Target, acyl carrier protein from unclassified Betaproteobacteria: MANELQQKIQRFILENYLFTDDPAALSPDESLLKQGIVDSTGMMQIIAFIEEELGVPVADEEMIPENLESVNKIVRFALSKLQTA

Starting binder, a nanobody numbered sequentially along its chain: QVQLQESGGGLVQPGGSLRLSCAASGLSISPNRMSWYRQAPGKERELVATTVFAVDITQYADSVKGRFTISRDNAKNTVSLQMNSLKPEDTAVYYCNLVIVRRRIYSEYWGQGTQVTVSS

The predicted pose of the binder on its target:
């Protein structure tokens, strides 16, 4: 469950921002912004992808590094939204 | 015009089982998520179970884990809730909920509800 969601998020980033299908090109714990993998516009596109994959809304005040900084943090945040839906 | 219709509610003894069904009609696109909620008299509506369509994720409220099972039939846009080992505290109106999200536009739909009563 969480692994499938992690893989989809990782693949989305790999394909759209790193232009590769190699999973080794992106660590799920590394910072997307600090490593320059995505900019703030790219983060909004990742958020929109999450909203459509899970059918959950992400509020502006939830768009913080604690929730969104890495693939693993995004997965944990997204799953938490399903529990409080 | 999207419409949700719940069925399968009724009166049942403690320890018994019921199967709820929710049929969605009027959909022009596939939903992103379907859920069951319940509301007991004098209490707030609470999430019972949810199923996501794009990934294989289901989630349950702690109070129903191991007793309730959500399932879906994507061809008919139908979700079901199998409720086993029912307890008096499961007494509530059960509502089907459906979510469509496209380009950050969130559309949410609710059924009219079906009564479940667990009483000796």
């Amino acid at each position: 469950m969480a692994n499938e969601l992690q893989q989809k998020i990782q693949r989305f980033i790999l394909e759209n921002y790193l232009f590769t299908d190699d999973p080794a090109a992106l660590s799920p714990d590394e910072s997307l912004l600090k490593q320059g993998i995505v900019d703030s516009t790219g983060m909004m596109q990742i958020i929109a992808f999450i909203e459509e994959e899970l059918g959950v809304p992400v509020a502006d005040e939830e768009m913080i590094p604690e929730n969104l900084e890495s693939v693993n943090k995004i997965v944990r945040f997204a799953l938490s939204k399903l529990q409080t839906a | 015009q999207v419409q949700l219709q719940e069925s399968g509610g009724g009166l049942v003894q403690p320890g018994g089982s019921l199967r709820l069904s929710c049929a969605a009609s009027g959909l022009s696109i596939s939903p992103n998520r379907m859920s069951w909620y319940r509301q007991a008299p004098g209490k707030e509506r609470e999430l019972v179970a949810t199923t996501v369509f794009a990934v294989d994720i289901t989630q349950y409220a702690d109070s129903v884990k191991g007793r309730f099972t959500i399932s879906r039939d994507n061809a008919k846009n139908t979700v079901s809730l199998q409720m086993n080992s029912l307890k008096p505290e499961d007494t509530a109106v059960y509502y089907c909920n459906l979510v469509i999200v496209r380009r950050r536009i969130y559309s949410e739909y609710w059924g009219q509800g079906t009564q479940v009563t667990v009483s000796s």

All structures and binding outcomes here are predictions from computer models of the target with the binder, not measurements.

## Mutant 1

How does Glu108Asp, in the binder's CDR3, compare with the starting design?

Result: It is predicted to impair binding. The shorter side chain keeps its negative charge, but the mutant has no reliable modelled pose. Binder Glu108 makes no lasting contact with the target, so contacts do not explain the loss. The starting design remains the template, the best design so far.

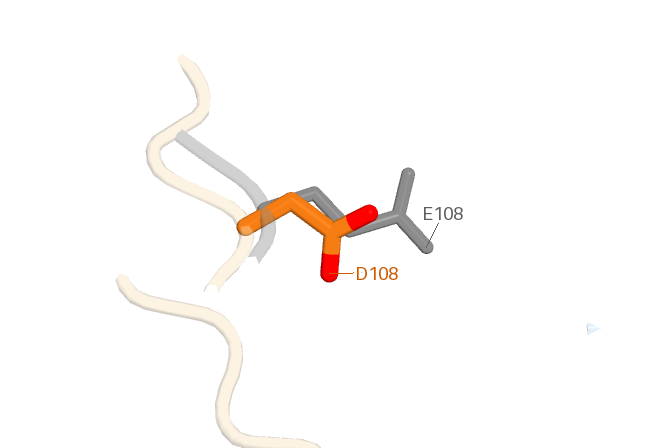
Binder Glu108Asp, with the old side chain gray and the new one orange; target residues, blue in close-ups, are too distant to appear here. Only one of the repeated predictions is pictured each time, with dashes for its possible hydrogen bonds; the discussion ignores those that don't recur across predictions.

## Mutant 2

What happens with Val52Pro/Asp56His in CDR2, together with Val101Ile in CDR3?

Result: Predicted affinity falls sharply, and the template stays. In the template, binder Val52 rests against target Leu54 and Leu82, the backbone of binder Asp56 hydrogen-bonds to target Glu4, and binder Val101 lies over target Glu51, Glu52 and Gly55. The mutant cannot be placed with confidence, and no single substitution can be blamed.

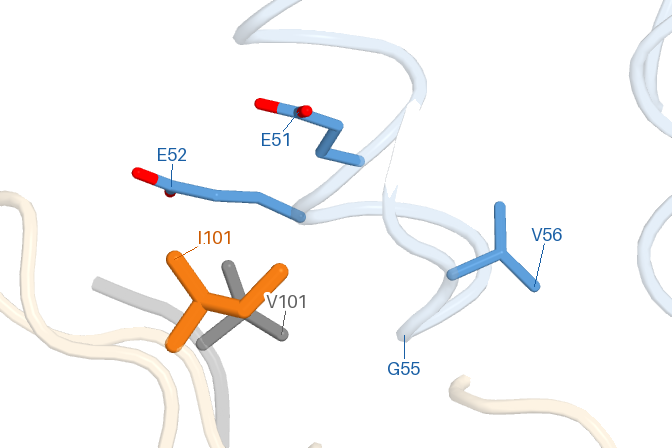
Binder Val101Ile, laid onto the template's pose, beside target Glu51, Glu52, Gly55 and Val56.

## Mutant 3

What is the effect of Val55Thr/Val101Thr/Tyr106Thr, spanning CDR2 and CDR3?

Result: The trio is predicted to impair binding and is dropped. In the template, binder Val55 touches target Glu4 and Lys8, and binder Tyr106 covers target Val56 and Pro57. Threonine resembles valine in shape but swaps a methyl for a hydroxyl, which may weaken packing at binder positions 55 and 101. The mutant's pose is too uncertain to check this.

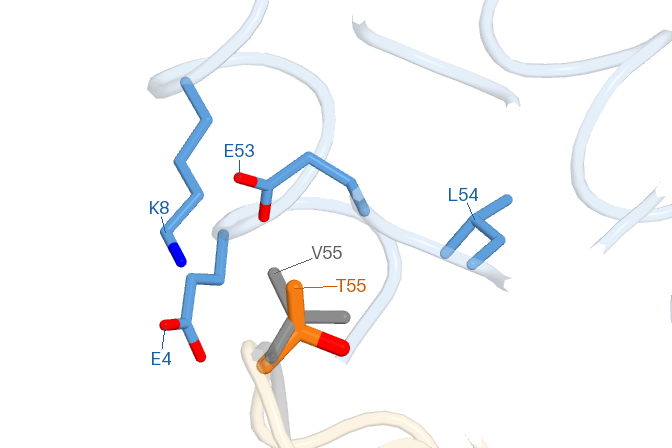
Binder Val55Thr near target Glu4, Lys8, Glu53 and Leu54.

## Mutant 4

How does Ala54Phe, in CDR2, fare?

Result: Predicted affinity is essentially unchanged, so the template stands. Like alanine, binder Phe54 hydrogen-bonds through its backbone to target Lys8 and leans on target Glu53. The ring finds no new partner, while binder Val101 loses touch with target Glu51. Extra bulk here seems tolerated but unrewarded.

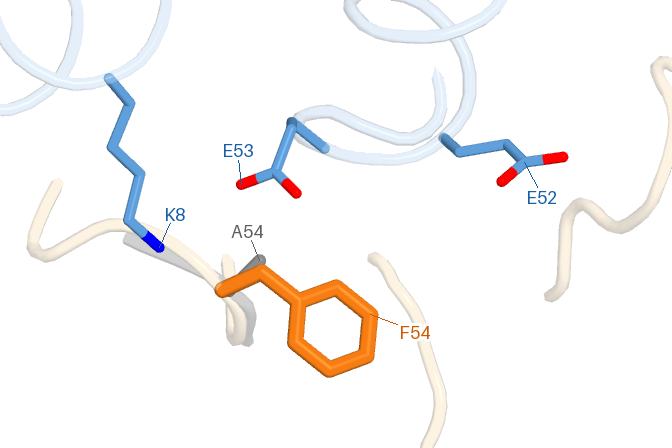
Binder Ala54Phe near target Lys8, Glu52 and Glu53.

## Mutant 5

What follows from Ile29Ser in CDR1, combined with Val101Ile/Arg103Tyr in CDR3?

Result: The combination is predicted to improve binding and becomes the template. Binder Ile101 keeps target Glu51 and Gly55, gives up steady contact with Glu52, and reaches Val56 and Pro57, while binder Tyr106 leaves target Val56. Binder Tyr103 keeps arginine's backbone hydrogen bond to target Glu52, and binder position 29 has no stable contact before or after.

Isoleucine's extra carbon plausibly covers the nonpolar target loop better. It is not isolated here, however, and it does not rescue mutant 2.

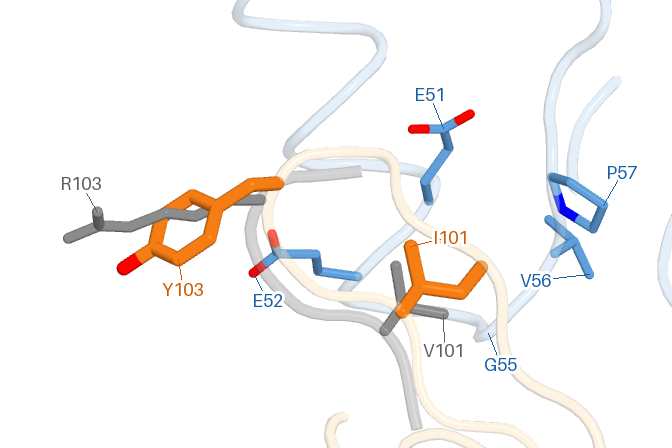
Binder Val101Ile/Arg103Tyr beside target Glu51, Glu52, Gly55, Val56 and Pro57.

## Mutant 6

What does Val55Leu/Arg102Phe/Arg104Asn, across CDR2 and CDR3, do to the new template?

Result: Predicted affinity drops steeply, no dependable pose emerges, and the template is kept. Binder Val55 sits against target Glu4 and Lys8, and binder Arg102 only grazes target Glu52. Binder Arg104 does more: it lies along target Ala48 and Glu51, forms a salt bridge with Glu51 and hydrogen-bonds to the backbone of target Val58. Short, neutral asparagine cannot supply that reach or charge, making it a likely but unproven cause.

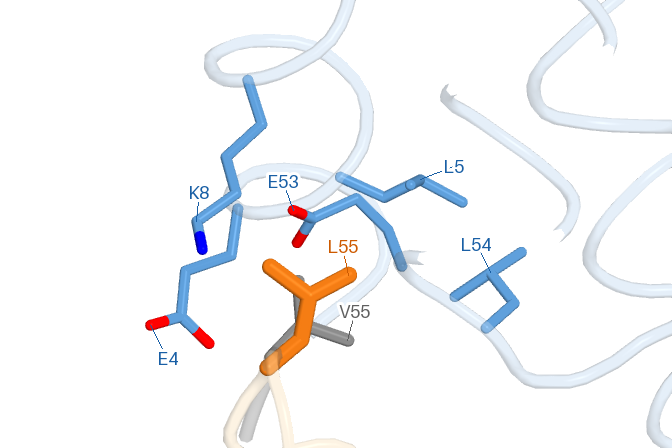
Binder Val55Leu near target Glu4, Leu5, Lys8, Glu53 and Leu54.

## Mutant 7

How does Tyr106Thr, in CDR3, behave on its own?

Result: Predicted affinity rises, and Thr106 joins the template. Binder Tyr106 presses on target Pro57, whereas threonine merely brushes it, so added contact does not explain the gain. With binder Ile101 now covering that loop, the ring may be dispensable. Mutant 3 carries the same substitution, but with different partners and without Ile101.

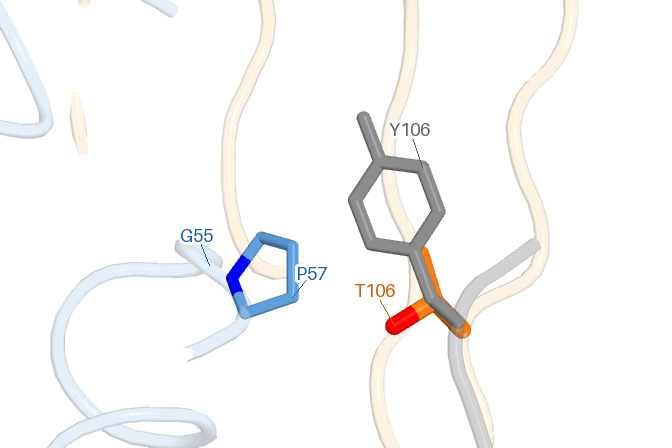
Binder Tyr106Thr near target Gly55 and Pro57.

## Mutant 8

What comes of Val52Pro/Ala54Ser/Gln59Ala, all in CDR2?

Result: This set is predicted to improve binding and is carried forward as the template. Binder Pro52 keeps valine's contacts with target Leu54 and Leu82, and binder Ser54 keeps alanine's with target Lys8 and Glu53. Binder Ala59 still touches target Leu82 and trades glutamine's hydrogen bond to the target Gln83 backbone for packing against that residue.

Elsewhere, binder Leu47 meets target Ala85, binder Val55 shifts from target Leu5 to Lys8, and binder Asp56 approaches the like-charged target Glu4. A stiffer loop and a smaller residue 59 may seat the binder more snugly, though the credit cannot be divided, and Pro52 also appears in the much poorer mutant 2.

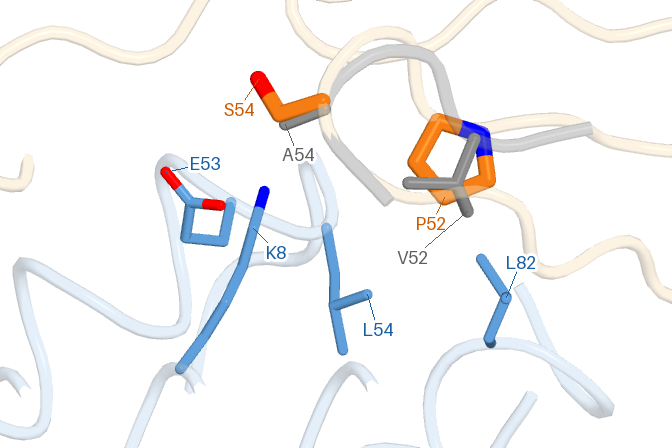
Binder Val52Pro/Ala54Ser near target Lys8, Glu53, Leu54 and Leu82.

## Mutant 9

Where does Val55Tyr/Asp56Ser/Tyr103Lys, in CDR2 and CDR3, leave the design?

Result: It is predicted to impair binding severely and is set aside. Binder Tyr55 adds packing and a hydrogen bond with target Glu53, and binder Lys103 keeps the backbone bond to target Glu52. Binder Ser56 removes the like-charge pairing with target Glu4 but loses the backbone bond to it.

Binder Ser54 also loses its bond to target Lys8, and binder Ile57 leaves target Leu79 and Leu82. These losses along CDR2 seem to outweigh the new contacts.

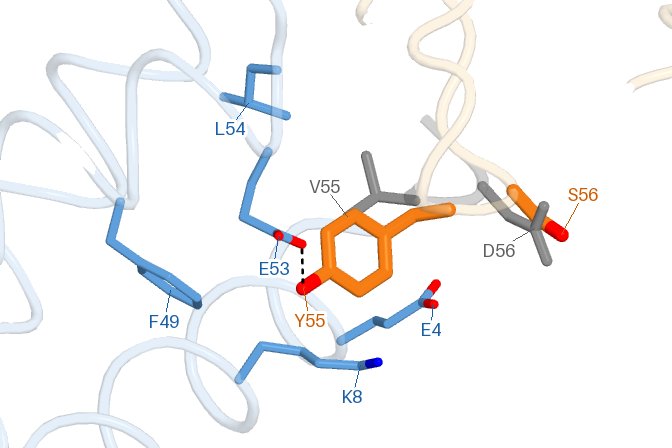
Binder Val55Tyr/Asp56Ser near target Glu4, Lys8, Phe49, Glu53 and Leu54.

## Mutant 10

What does Pro52Trp, in CDR2, do?

Result: Predicted affinity falls a long way, and Pro52 stays. Binder Trp52 keeps target Leu54, hydrogen-bonds to its backbone and reaches target Leu5, but leaves Leu82. The whole pose shifts: binder Arg33 and Tyr37 engage target Leu82, and binder Ser54 bonds to target Glu53. Meanwhile, binder Asn32, Leu47 and Thr50 lose their packing on target Glu52, Ala85 and Leu82, respectively. Tryptophan is probably too large for this space.

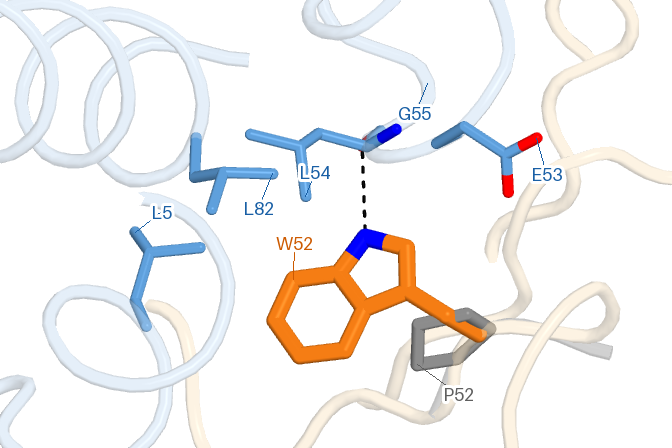
Binder Pro52Trp, with the old binder laid onto the new pose, among target Leu5, Glu53, Leu54, Gly55 and Leu82.

## Mutant 11

What is the outcome of Pro52Leu in CDR2, with Arg102Leu/Tyr103His in CDR3?

Result: A large fall in predicted affinity leaves the template in place. Binder Leu52 still meets target Leu54 and Leu82, while binder Leu102 grazes target Glu52 and binder His103 keeps the backbone bond to it. However, binder Thr50 loses target Leu82, binder Ile57 loses target Leu79, and binder Asp56 moves away from target Glu4. Leucine at binder position 52 may nudge its neighbors off the target, though the other substitutions could contribute.

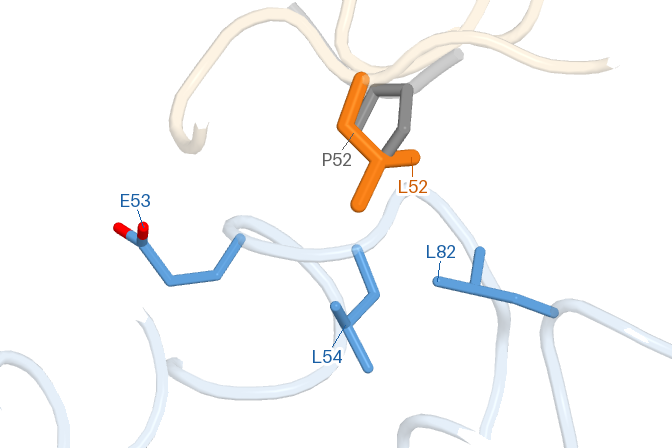
Binder Pro52Leu near target Glu53, Leu54 and Leu82.

## Mutant 12

How does the design respond to Ser54Gly/Ala59Gly in CDR2, plus Arg104Lys in CDR3?

Result: These substitutions are predicted to impair binding greatly, and none is kept. Binder Gly54 holds the backbone bond to target Lys8 but loses Glu53, and binder Gly59 loses target Leu82 and Gln83. Binder Lys104 preserves the salt bridge with target Glu51, but not arginine's packing on target Met44 and Ala48 or its bond to the Val58 backbone.

Binder Val55 slides from target Glu4 to Leu54, and binder Tyr60 and Val99 release target Gln83 and Gly55, respectively. Lost side-chain surface and glycine's flexibility may both matter.

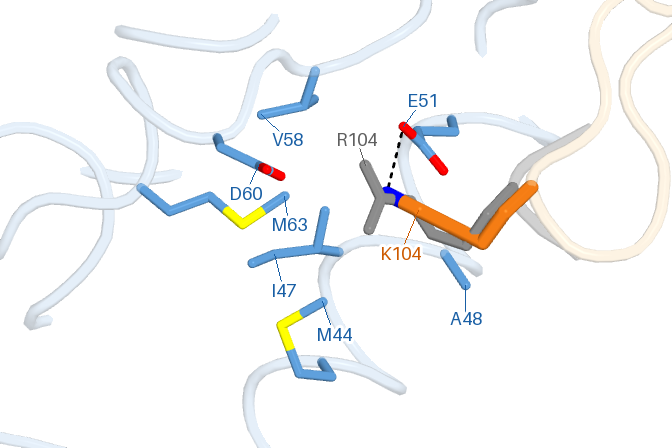
Binder Arg104Lys near target Met44, Ile47, Ala48, Glu51, Val58, Asp60 and Met63.

## Mutant 13

What happens with Arg33Val/Asp56Gln/Tyr103Val, which touches each CDR?

Result: Predicted affinity declines sharply, with no trustworthy pose, so the template holds. Binder Arg33 lies across target Leu54 and Gly55 and hydrogen-bonds to the Gly55 backbone, a bond that valine's side chain cannot make. Binder Asp56 and Tyr103 bond through their backbones to target Glu4 and Glu52, respectively, and the cost of replacing them cannot be separated out.

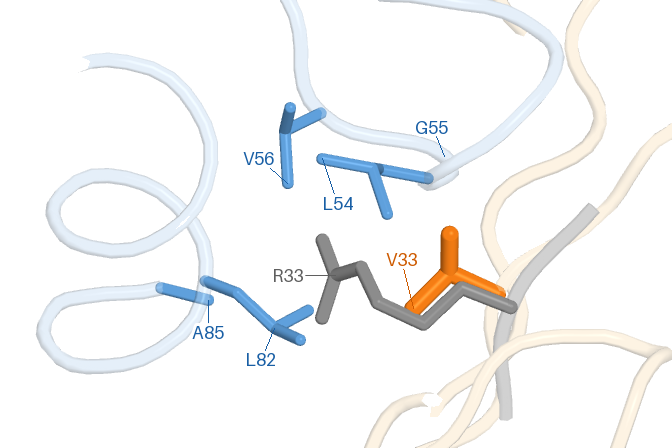
Binder Arg33Val, laid onto the template's pose, near target Leu54, Gly55, Val56, Leu82 and Ala85.

## Mutant 14

How does Arg33His/Tyr103His/Thr106Gly, in CDR1 and CDR3, compare?

Result: It is predicted to impair binding markedly and is not adopted. Binder His33 hydrogen-bonds to the backbones of target Leu54 and Gly55 and still rests on Gly55, but stops packing against Leu54. Binder His103 keeps the bond to target Glu52, binder Gly106 loses the faint touch on target Pro57, and binder Ile101 loses a contact it makes with target Glu52 in the current template. Hydrogen bonds alone may not replace arginine's length and charge, although the other substitutions cloud this reading.

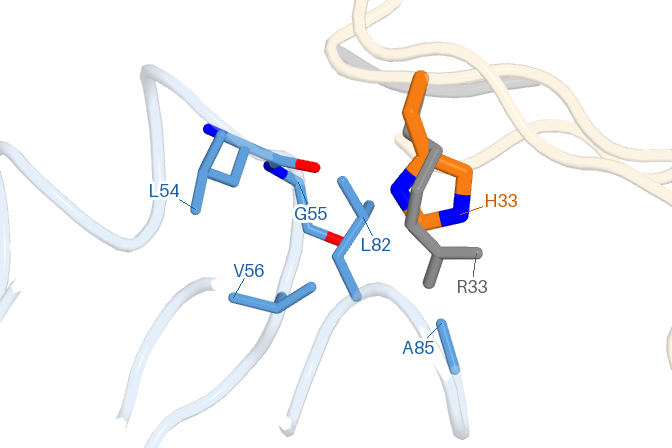
Binder Arg33His near target Leu54, Gly55, Val56, Leu82 and Ala85.

## Mutant 15

What is the effect of Arg102Val, in CDR3?

Result: Predicted affinity stays about level, and the template keeps Arg102. Either residue only skims target Glu52. Although the nearby target surface is acidic, this arginine forms no salt bridge, which probably explains why its charge is expendable.

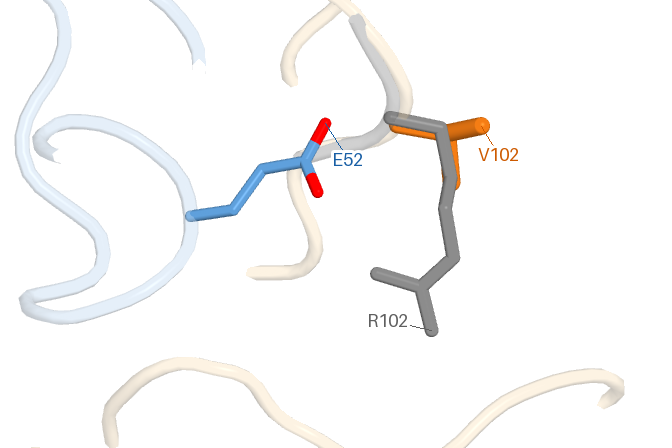
Binder Arg102Val near target Glu52.

## Mutant 16

What follows from Ser54Gly/Ala59Gln/Ile101Val, in CDR2 and CDR3?

Result: Predicted affinity falls heavily, and the template is retained. Binder Gly54 again keeps its bond to target Lys8 but loses Glu53. Binder Gln59 touches target Leu82 but not Gln83, and binder Val101 no longer reaches target Val56 and Pro57. Binder Arg33 gains a bond to the target Leu54 backbone, while binder Val55 leaves target Glu4. All three substitutions remove packing, so the cost may be shared.

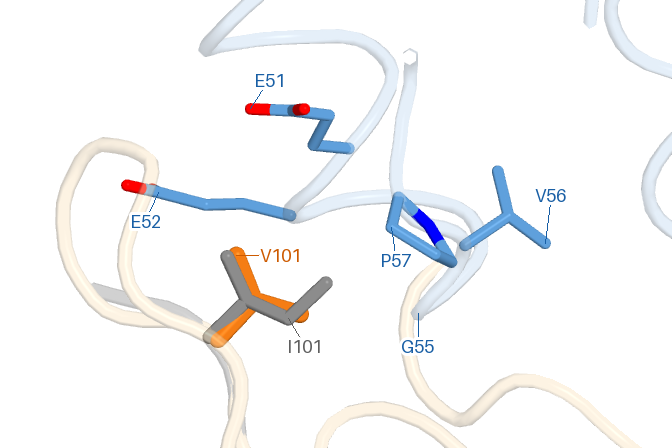
Binder Ile101Val beside target Glu51, Glu52, Gly55, Val56 and Pro57.

## Mutant 17

How does Arg33Tyr, in CDR1, fare?

Result: This single substitution is predicted to impair binding drastically, and the template is unchanged. The mutant yields no convincing pose. A rigid, neutral ring probably cannot copy the way flexible, charged binder Arg33 lies over target Leu54 and bonds to the target Gly55 backbone. Mutants 13 and 14 fit this reading.

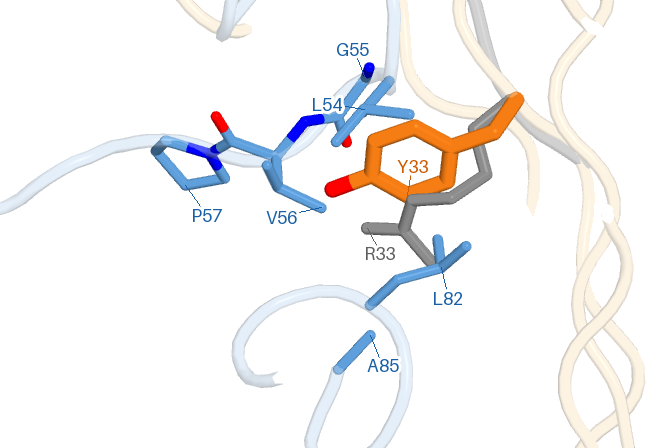
Binder Arg33Tyr, laid onto the template's pose, near target Leu54, Gly55, Val56, Pro57, Leu82 and Ala85.

## The final design

The best design is mutant 8, which carries Ile29Ser/Val52Pro/Ala54Ser/Gln59Ala/Val101Ile/Arg103Tyr/Tyr106Thr. Its predicted affinity is far above that of the starting design, and its interface is modelled with confidence.

Final binder: QVQLQESGGGLVQPGGSLRLSCAASGLSSSPNRMSWYRQAPGKERELVATTPFSVDITAYADSVKGRFTISRDNAKNTVSLQMNSLKPEDTAVYYCNLVIIRYRITSEYWGQGTQVTVSS

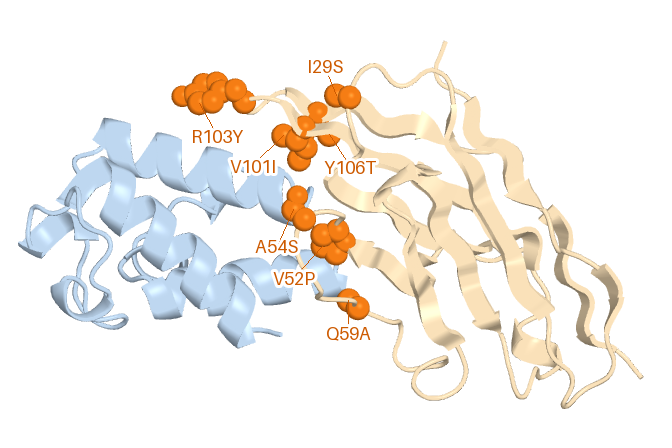
The final complex, with the target pale blue, the binder pale orange and the side chains that differ from the start as orange spheres.

## What the target wants

The predictions favor a binder that covers the target stretch from Glu51 to Val58 and the neighboring leucines. Arginine suits binder position 33, against target Leu54 and Gly55, and position 104, where it combines packing with a salt bridge to target Glu51. Only the first is confirmed by a single substitution. Isoleucine at binder position 101 appears to suit target Val56 and Pro57, with threonine preferred to tyrosine at binder position 106.

In CDR2, the predictions favor close packing: binder Pro52 on target Leu54 and Leu82, binder Val55 on target Glu4 and Lys8, binder Ile57 on target Met1, Leu5, Leu79 and Leu82, and binder Ala59 on target Leu82 and Gln83. Backbone bonds from binder positions 54, 56 and 103 to target Lys8, Glu4 and Glu52, respectively, are worth preserving, while positions 54 and 102 tolerate some side-chain variation.

The predictions argue against bulk at binder position 52, replacing binder Arg33, and shortening binder Glu108 to aspartate. On weaker evidence from combined substitutions, they also disfavor glycine at binder positions 54 and 59 and replacing binder Val55, Asp56 or Arg104.